The target was a bacterial nitroreductase family deazaflavin-dependent oxidoreductase.

Target sequence: MRWFFKLVRSTHATVFRLSGGRIGASIAGMPMLLLTTKGRQSGRAHTVPLGFLMEEDSFVVIASYRGSPRNPAWYLNLQSEPQVTVQVGERNIAVVAKTADAEARARLWNRLVAKTPIYKRFQDRTSRQIPVVYLMPVDSGVEA

Starting minibinder sequence: MEQLLMQLRALIAMARQVDDDEDDSEEEKRRKRRILRDFYEDFKDAMREMEREPPESPEEAEFRRKVRDLYQEFKAALEAQ

Predicted structure:
Amino acid sequence: MRWFFKLVRSTHATVFRLSGGRIGASIAGMPMLLLTTKGRQSGRAHTVPLGFLMEEDSFVVIASYRGSPRNPAWYLNLQSEPQVTVQVGERNIAVVAKTADAEARARLWNRLVAKTPIYKRFQDRTSRQIPVVYLMPVDSGVEA
Amino acid sequence: MEQLLMQLRALIAMARQVDDDEDDSEEEKRRKRRILRDFYEDFKDAMREMEREPPESPEEAEFRRKVRDLYQEFKAALEAQ
Repeated sequence: MRWFFKLVRSTHATVFRLSGGRIGASIAGMPMLLLTTKGRQSGRAHTVPLGFLMEEDSFVVIASYRGSPRNPAWYLNLQSEPQVTVQVGERNIAVVAKTADAEARARLWNRLVAKTPIYKRFQDRTSRQIPVVYLMPVDSGVEA
Repeated sequence: MEQLLMQLRALIAMARQVDDDEDDSEEEKRRKRRILRDFYEDFKDAMREMEREPPESPEEAEFRRKVRDLYQEFKAALEAQ
């Protein structure tokens, strides 16, 4: 399947290039989900790929925004409408977003930086404490 | 195989949203459009190669249908720009 490997290679390189070489590398080292939020001003769906960690049944994502002093749009959208959808593989999962408190953030941040040190550089570039967000499945009675 | 499909879905989302990213300068938007168009050429070439080879299993045939669907979505996202 030469076509398959060529497409895999080109797709990966493209994701890496579109992220400026930072988000793509992070995603390659972590599993990826697609987060769909409702635009606070436009009302339109806004879908972003994010690397994530698992803690219990929750997905954990990071609003690093490459160390920008501003939060990314998807995080602000979650502040307005925290009931959103993630896609993991072929599954679409309804979740509720909750920003981690200081204790949980400190623990999760240490795990993140240990696996993916570039996030420390992002934090060093801003006085904003980069939010860590739980995406908690709503009603997880669905079969595996 | 599932990682490829997720990455293709990510690229489709990025293509649909390239002009709406409030965080990008006009220069960055132009760069992203170029990268997406270059990928489209690669995707077209891979599709041509895929169609020259018969699928070896029902599982591969189903996977190819998913890839074709994503190809059409990506193409449509670029043409809407």

Nothing was measured in a laboratory: every structure and outcome here was computed.

## Mutant 1: positions 39 and 64

The binder received Phe39Met and Arg64Glu. Phe39, on its second helix, had rested against the target helix bearing Leu7, Ser10, Thr11 and Thr14, while Arg64, on its third, had touched target Trp3. The ranking hardly moved, so the starting design remained the parent sequence, the one on which further mutants were built. Glu64 still met Trp3, and Met39 kept the old contacts except Leu7, suggesting that a flexible hydrophobic chain could stand in for the ring.

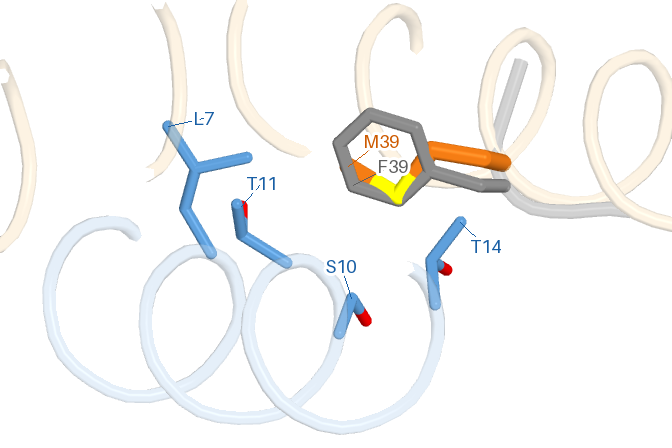
Phe39Met beside target Leu7, Ser10, Thr11 and Thr14, with the old side chain gray, the new one orange and target residues blue. Dashes in these pictures mark polar contacts in a single prediction; a bond that most other predictions lack is treated as absent in the text.

## Mutant 2: positions 36, 49, 60 and 64

Leu36Ile, Glu49Gly, Glu60Arg and Arg64His replaced residues touching target Leu18, Lys6, Met1 and Trp3, respectively. The set was predicted to be tolerated, and was not kept. Gly49 gave up a salt bridge to Lys6, while the other three retained their partners. That bridge was perhaps dispensable, although a new hydrogen bond from binder Glu53 to Trp3 may have compensated.

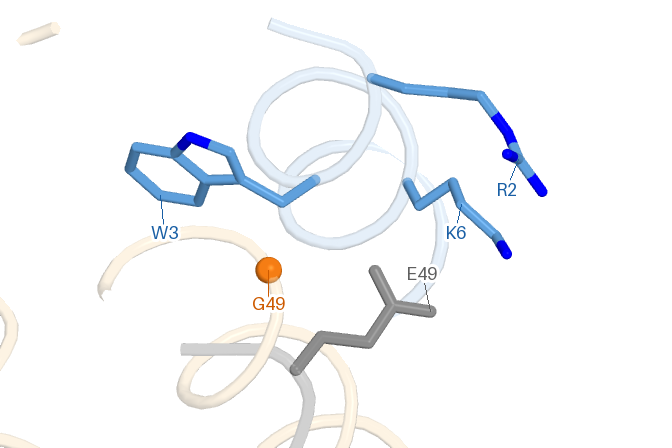
Glu49Gly near target Arg2, Trp3 and Lys6.

## Mutant 3: positions 1, 4, 23 and 38

This mutant combined Met1Lys, Leu4Asn, Asp23Leu and Asp38Leu. Binder Met1 had touched target Phe4, and Leu4, on the first helix, had covered target Phe4, Leu7, Val8 and Thr11; both aspartates only grazed the target. Predicted affinity held level and the parent sequence stayed. Asn4 reached only Phe4 and Val8, but Lys1 added target Met1, and Leu23 met target Tyr65, Arg66 and Ser68. Gains and losses may have cancelled.

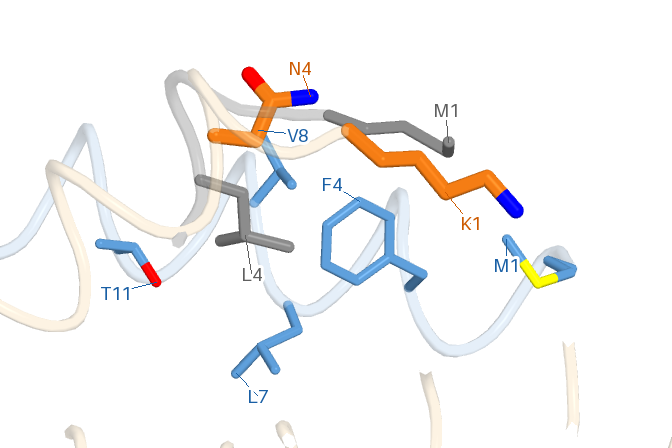
Leu4Asn and Met1Lys with target Met1, Phe4, Leu7, Val8 and Thr11.

## Mutant 4: positions 5 and 63

Leu5Lys altered a residue with no lasting target contact, and Phe63Val shrank a third-helix side chain lying on target Trp3 and Phe4. The calculation had no preference, and neither substitution was retained. Lys5 formed a salt bridge with target Glu90 as binder Lys66 lost its own, and binder Val67 picked up the Trp3 contact that Val63 lacked. Neighbouring residues apparently traded roles.

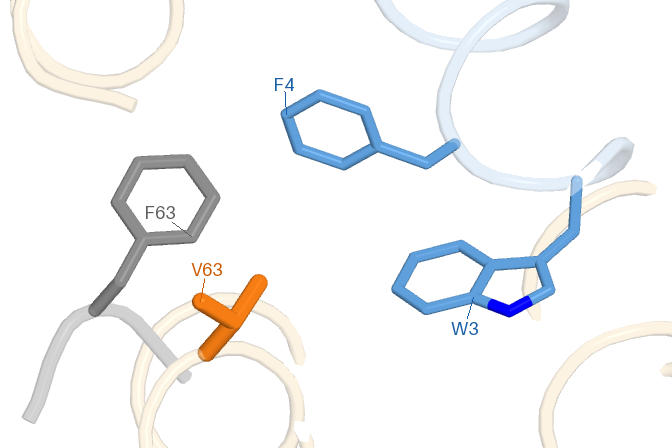
Phe63Val against target Trp3 and Phe4.

## Mutant 5: positions 6, 53, 61 and 75

Met6Gln came with Glu53Asn, Ala61Lys and Lys75Arg. Only Met6 had been firmly engaged, against target Met32, Leu33, Leu34 and Gly89. The mutant ranked alongside the parent sequence and was set aside. Gln6 hydrogen-bonded to the target backbone at Met32, Gln87 and Gly89, plausibly making up for lost hydrophobic packing.

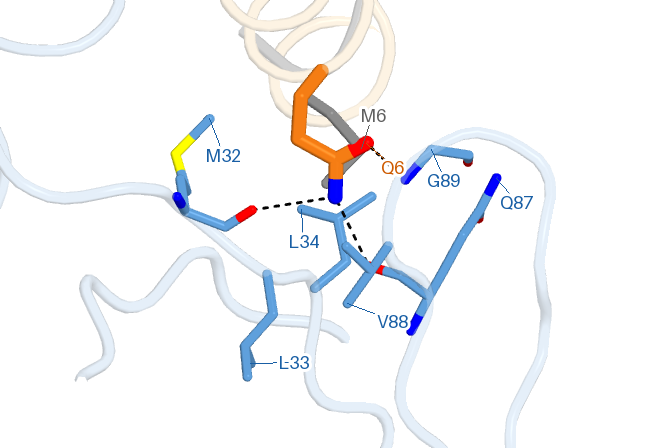
Met6Gln among target Met32, Leu33, Leu34, Gln87 and Gly89.

## Mutant 6: position 60

Glu60Tyr placed an aromatic ring on the third helix, where glutamate had touched target Met1. The modelled interaction was essentially unchanged, so the parent sequence stood. Tyr60 met that same methionine, and binder Arg64 left target Trp3; the ring seemed to add little here.

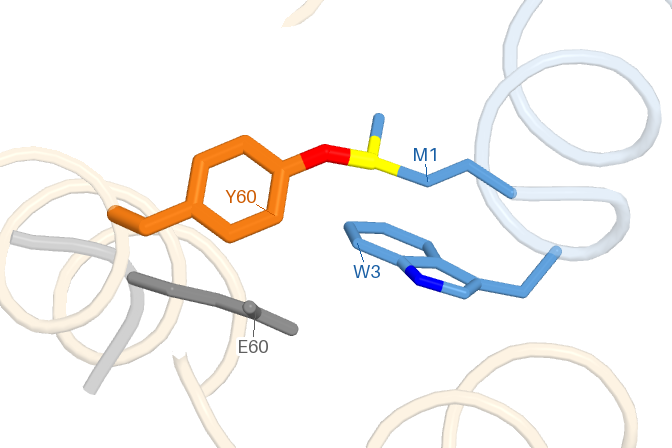
Glu60Tyr near target Met1 and Trp3.

## Mutant 7: positions 7, 22, 35 and 60

Gln7Glu, Glu22Pro, Ile35Glu and Glu60Tyr were made together. Gln7, on the first helix, had touched target Met32; Ile35, on the second, target Arg17 and Leu18; and Glu60 target Met1. Glu22, in a loop, had no regular partner. The mutant ranked better and became the parent sequence.

Glu7 hydrogen-bonded to target His12 and touched Val15, Pro22 settled against target His46 and Ala73, and Glu35 kept its packing while adding a salt bridge to Arg17. Any of these could have helped. Tyr60, neutral alone and now without lasting contact, was the least likely contributor.

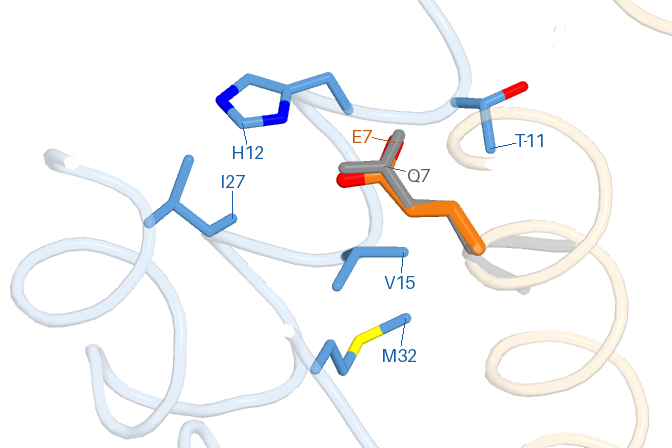
Gln7Glu with target Thr11, His12, Val15, Ile27 and Met32.

## Mutant 8: position 50

Met50Leu changed a second-helix residue lying against target Trp3. It made no clear difference to predicted affinity, and methionine was retained. Leu50 covered the same ring, so either hydrophobic side chain probably sufficed. Binder Tyr60 also gained a hydrogen bond to Trp3, without evident benefit.

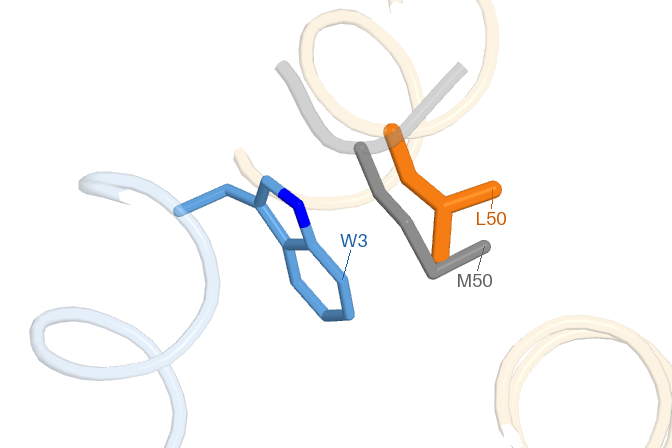
Met50Leu beside target Trp3.

## Mutant 9: position 7

Glu7Leu put a hydrocarbon side chain where glutamate had touched target Val15 and hydrogen-bonded to His12. The modelled interaction got weaker, and Glu7 stayed. Leucine contacted target Thr11, His12, Val15 and Met32 but could not make the hydrogen bond. A suitable polar partner for the histidine appeared to matter more than broader packing.

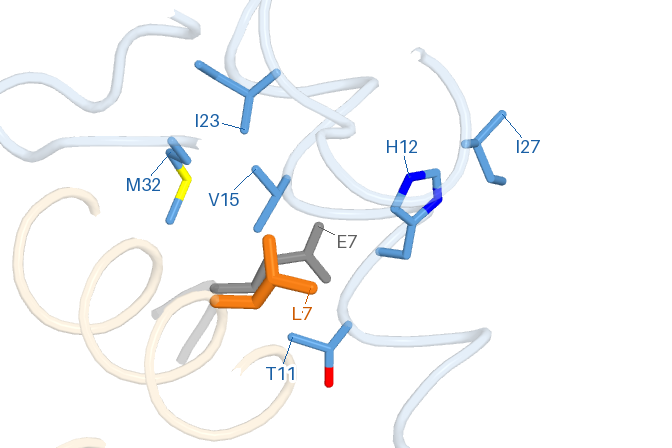
Glu7Leu among target Thr11, His12, Val15 and Met32.

## Mutant 10: position 11

Leu11Val shortened a first-helix side chain spanning target Thr11, Thr14 and Val15. The substitution was predicted to be tolerated but was not carried forward. Val11 reached only Thr14, and binder Glu35 slipped off target Leu18, implying that these lost contacts contributed little.

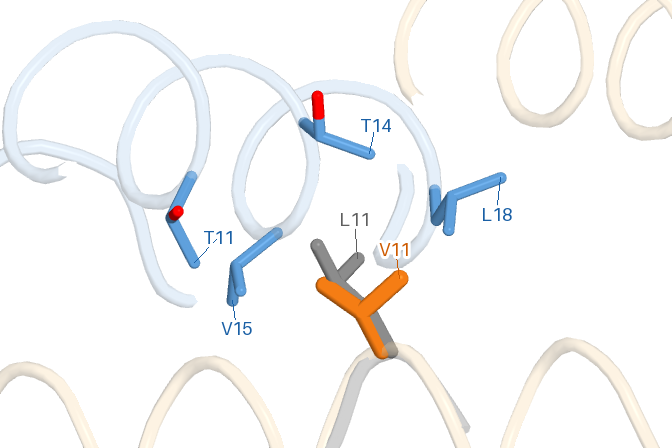
Leu11Val facing target Thr11, Thr14, Val15 and Leu18.

## Mutant 11: positions 46 and 53

Ala46Arg was paired with Glu53Asn. Ala46, on the second helix, had touched target Leu7, whereas the loop residue Glu53 only brushed target Met1 and Trp3. Predicted affinity rose, and both substitutions entered the parent sequence. Arg46 lay along target Lys6 and Leu7, and Asn53 had no stable partner. Packing by arginine's long side chain may have outweighed repulsion from the lysine, though the two substitutions were not separated.

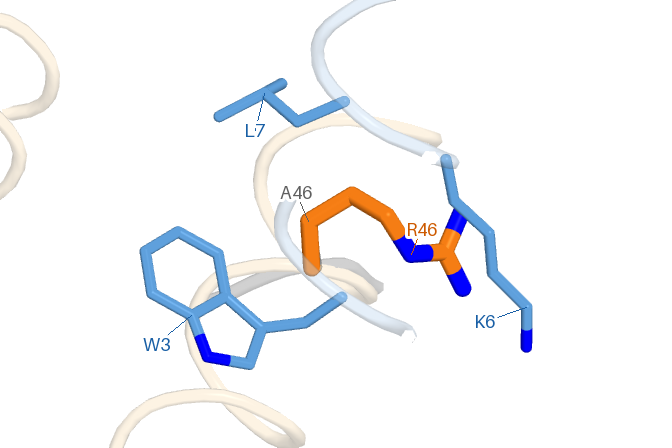
Ala46Arg beside target Trp3, Lys6 and Leu7.

## Mutant 12: position 66

Lys66Glu reversed the charge of a third-helix residue that had formed a salt bridge with target Glu90. The calculation disfavored it, and lysine was kept. Glu66 sat close to Glu90, so attraction had most likely turned into repulsion.

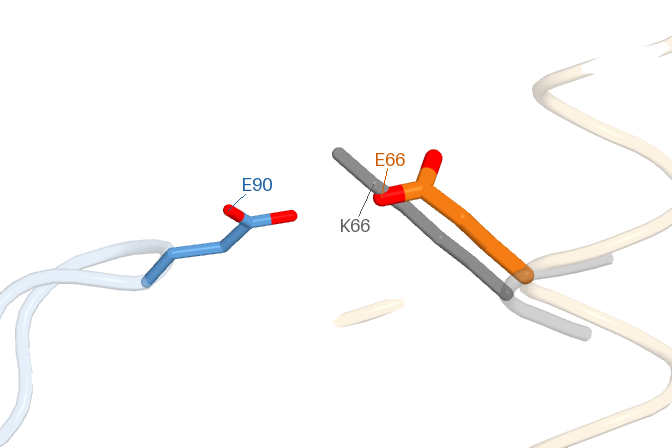
Lys66Glu opposite target Glu90.

## Mutant 13: position 4

Leu4Phe enlarged the side chain facing target Phe4, Leu7, Val8 and Thr11. It was predicted to be advantageous and joined the parent sequence. The new ring touched the same residues, while binder Phe63 lost contact with target Trp3. The list of partners therefore did not explain the gain; perhaps the broad ring covered this largely hydrophobic patch more fully.

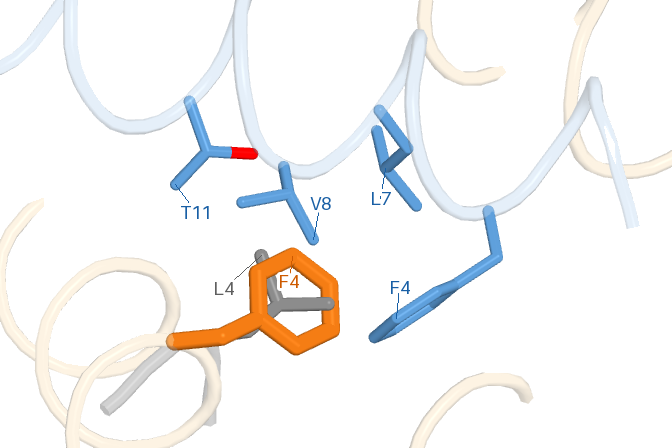
Binder Leu4Phe against target Phe4, Leu7, Val8 and Thr11.

## Mutant 14: position 6

Met6Gln returned alone, replacing a methionine that now touched target Leu33, Leu34 and Gly89. The ranking stayed about level, and Met6 remained. Glutamine again hydrogen-bonded to the target backbone at Met32, Gln87 and Gly89, supporting the idea that this site accepted either polar bonding or hydrophobic packing.

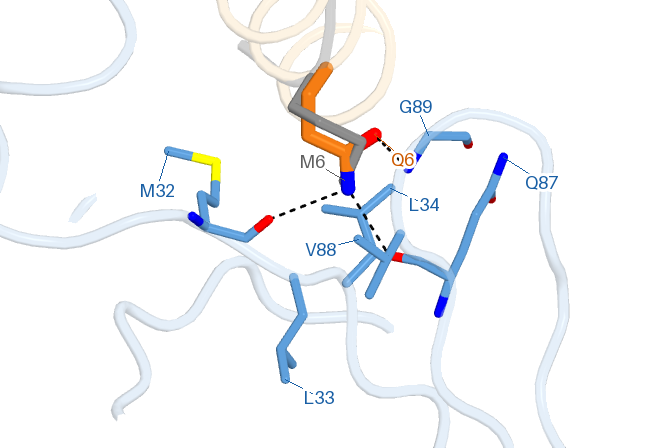
Met6Gln with target Met32, Leu33, Leu34, Gln87, Val88 and Gly89.

## Mutant 15: position 46

Arg46Ile removed the positive charge from a residue resting on target Trp3, Lys6 and Leu7. Predicted affinity fell, so arginine stayed. Ile46 touched the same residues without placing a like charge near Lys6, leaving the loss unexplained by contacts. A preference for a long, flexible side chain would fit both this result and the earlier move away from alanine.

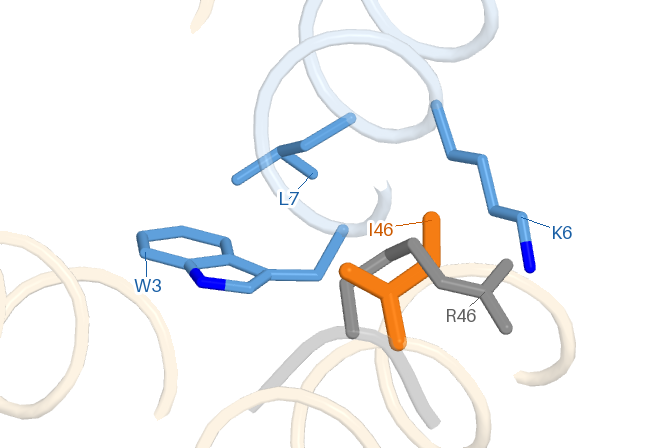
Arg46Ile next to target Trp3, Lys6 and Leu7.

## Mutant 16: position 69

Asp69Ala trimmed a third-helix residue with no persistent target contact. The predicted effect was neutral, and the parent sequence was unchanged. Alanine found no partner either, as expected for a position outside the interface.

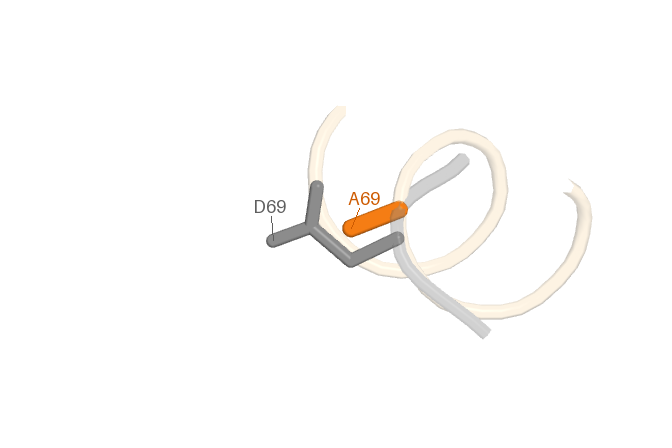
Asp69Ala, with no target residue near enough to be drawn.

## Mutant 17: positions 6, 7, 46 and 66

Met6Trp, Glu7Lys, Arg46Asp and Lys66Glu altered residues whose target partners included Leu33, His12, Trp3 and Glu90, respectively. The mutant ranked far worse and was discarded.

Trp6 spread onto target Met32 and Pro49, Lys7 still hydrogen-bonded to His12 but left target Val15, and Asp46 gained a salt bridge to target Lys6 but left Trp3. Position 66 lost its bridge, binder Ala10 lost Pro49, and binder Asp42 lost its hydrogen bond to target Ser10. Lys66Glu had been damaging alone and probably contributed, but the other substitutions' shares could not be assigned.

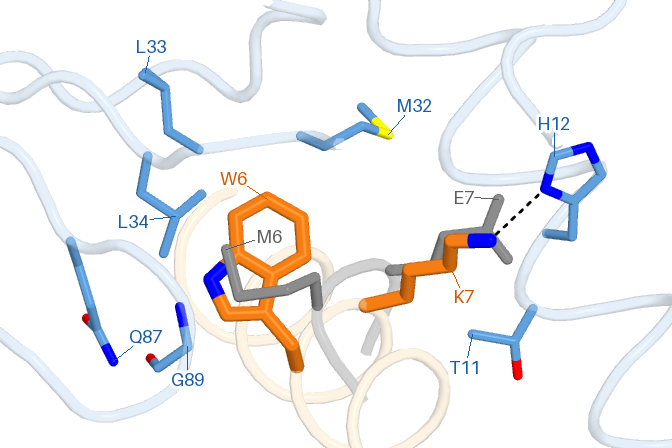
Met6Trp and Glu7Lys near target His12, Met32, Leu33, Leu34 and Gly89.

## Mutant 18: position 7

Glu7Met offered a flexible, uncharged chain in place of the glutamate at target His12 and Val15. It was predicted to be damaging and was not adopted. Met7 touched target His12 and Met32 without a hydrogen bond. As with leucine, the missing polar interaction was the likely cost.

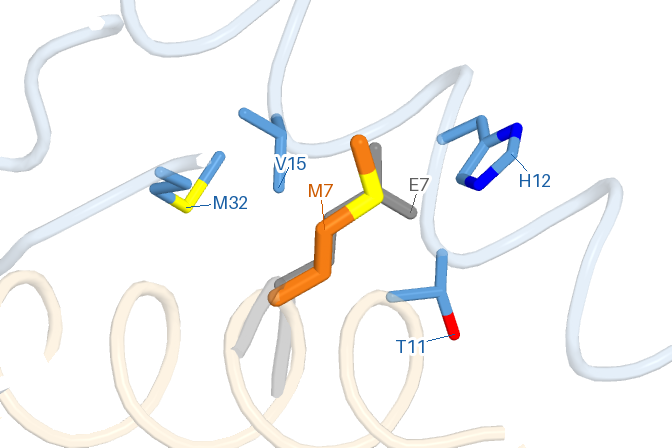
Glu7Met beside target Thr11, His12, Val15 and Met32.

## Mutant 19: position 39

Phe39Asp exchanged the ring lying on target Leu7, Ser10, Thr11 and Thr14 for a short acidic group. The modelled interaction got much weaker, and Phe39 was kept. The binder shifted on the target: Asp39 formed a salt bridge with target Arg22, and binder Phe4 came away from target Phe4, Leu7 and Val8. Since methionine had been tolerated at position 39, hydrophobic bulk there probably helped hold the binder in place.

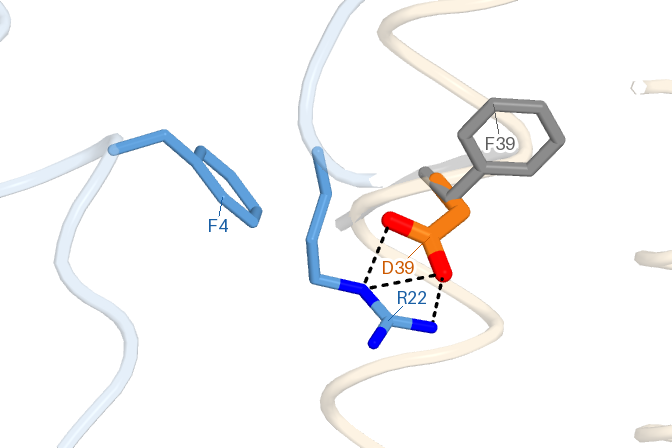
Phe39Asp with target Phe4 and Arg22, the old binder overlaid on the new pose.

## The final design and what the predictions favor

Mutant 13 was the best design overall. It carried Leu4Phe, Gln7Glu, Glu22Pro, Ile35Glu, Ala46Arg, Glu53Asn and Glu60Tyr, ranked far better than the start, and had a confidently predicted interface.

Final sequence: MEQFLMELRALIAMARQVDDDPDDSEEEKRRKRRELRDFYEDFKDRMREMERNPPESPEYAEFRRKVRDLYQEFKAALEAQ

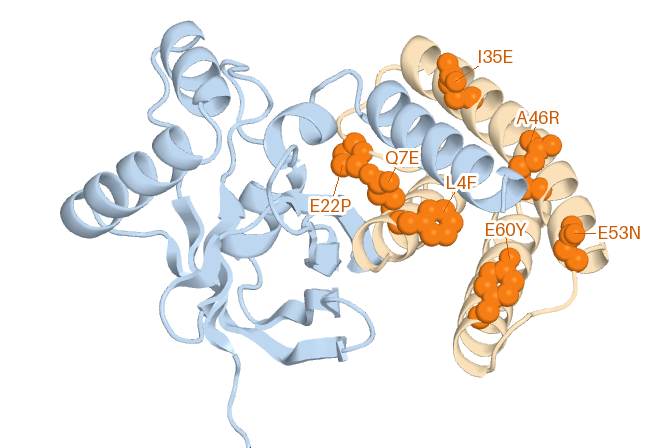
The whole final complex, with the target pale blue, the binder pale orange and side chains that differ from the start as orange spheres.

The predictions favor a binder that lays large hydrophobic side chains along the target's N-terminal helix. Phenylalanine was preferred to leucine at binder position 4, and position 39 was served by phenylalanine or, in a combined mutant, methionine. They also favor well-placed polar residues: glutamate at 7 for target His12, lysine at 66 for target Glu90, and arginine at 46 across target Trp3, Lys6 and Leu7. Pro22, against target His46 and Ala73, and Glu35, paired with target Arg17, belonged to a favored combination but were never tested alone. Binder Arg9, Gln17 and Asp20 kept polar contacts with target Glu90, Thr47 and Arg44, respectively, though their importance was not probed.

There was more freedom at binder positions 6, 11, 50 and 69, which accepted glutamine, valine, leucine and alanine, respectively. The calculations argue against a hydrophobic residue at 7, isoleucine at 46, a negative charge at 66 and, most strongly among single substitutions, aspartate in place of the hydrophobic side chain at 39.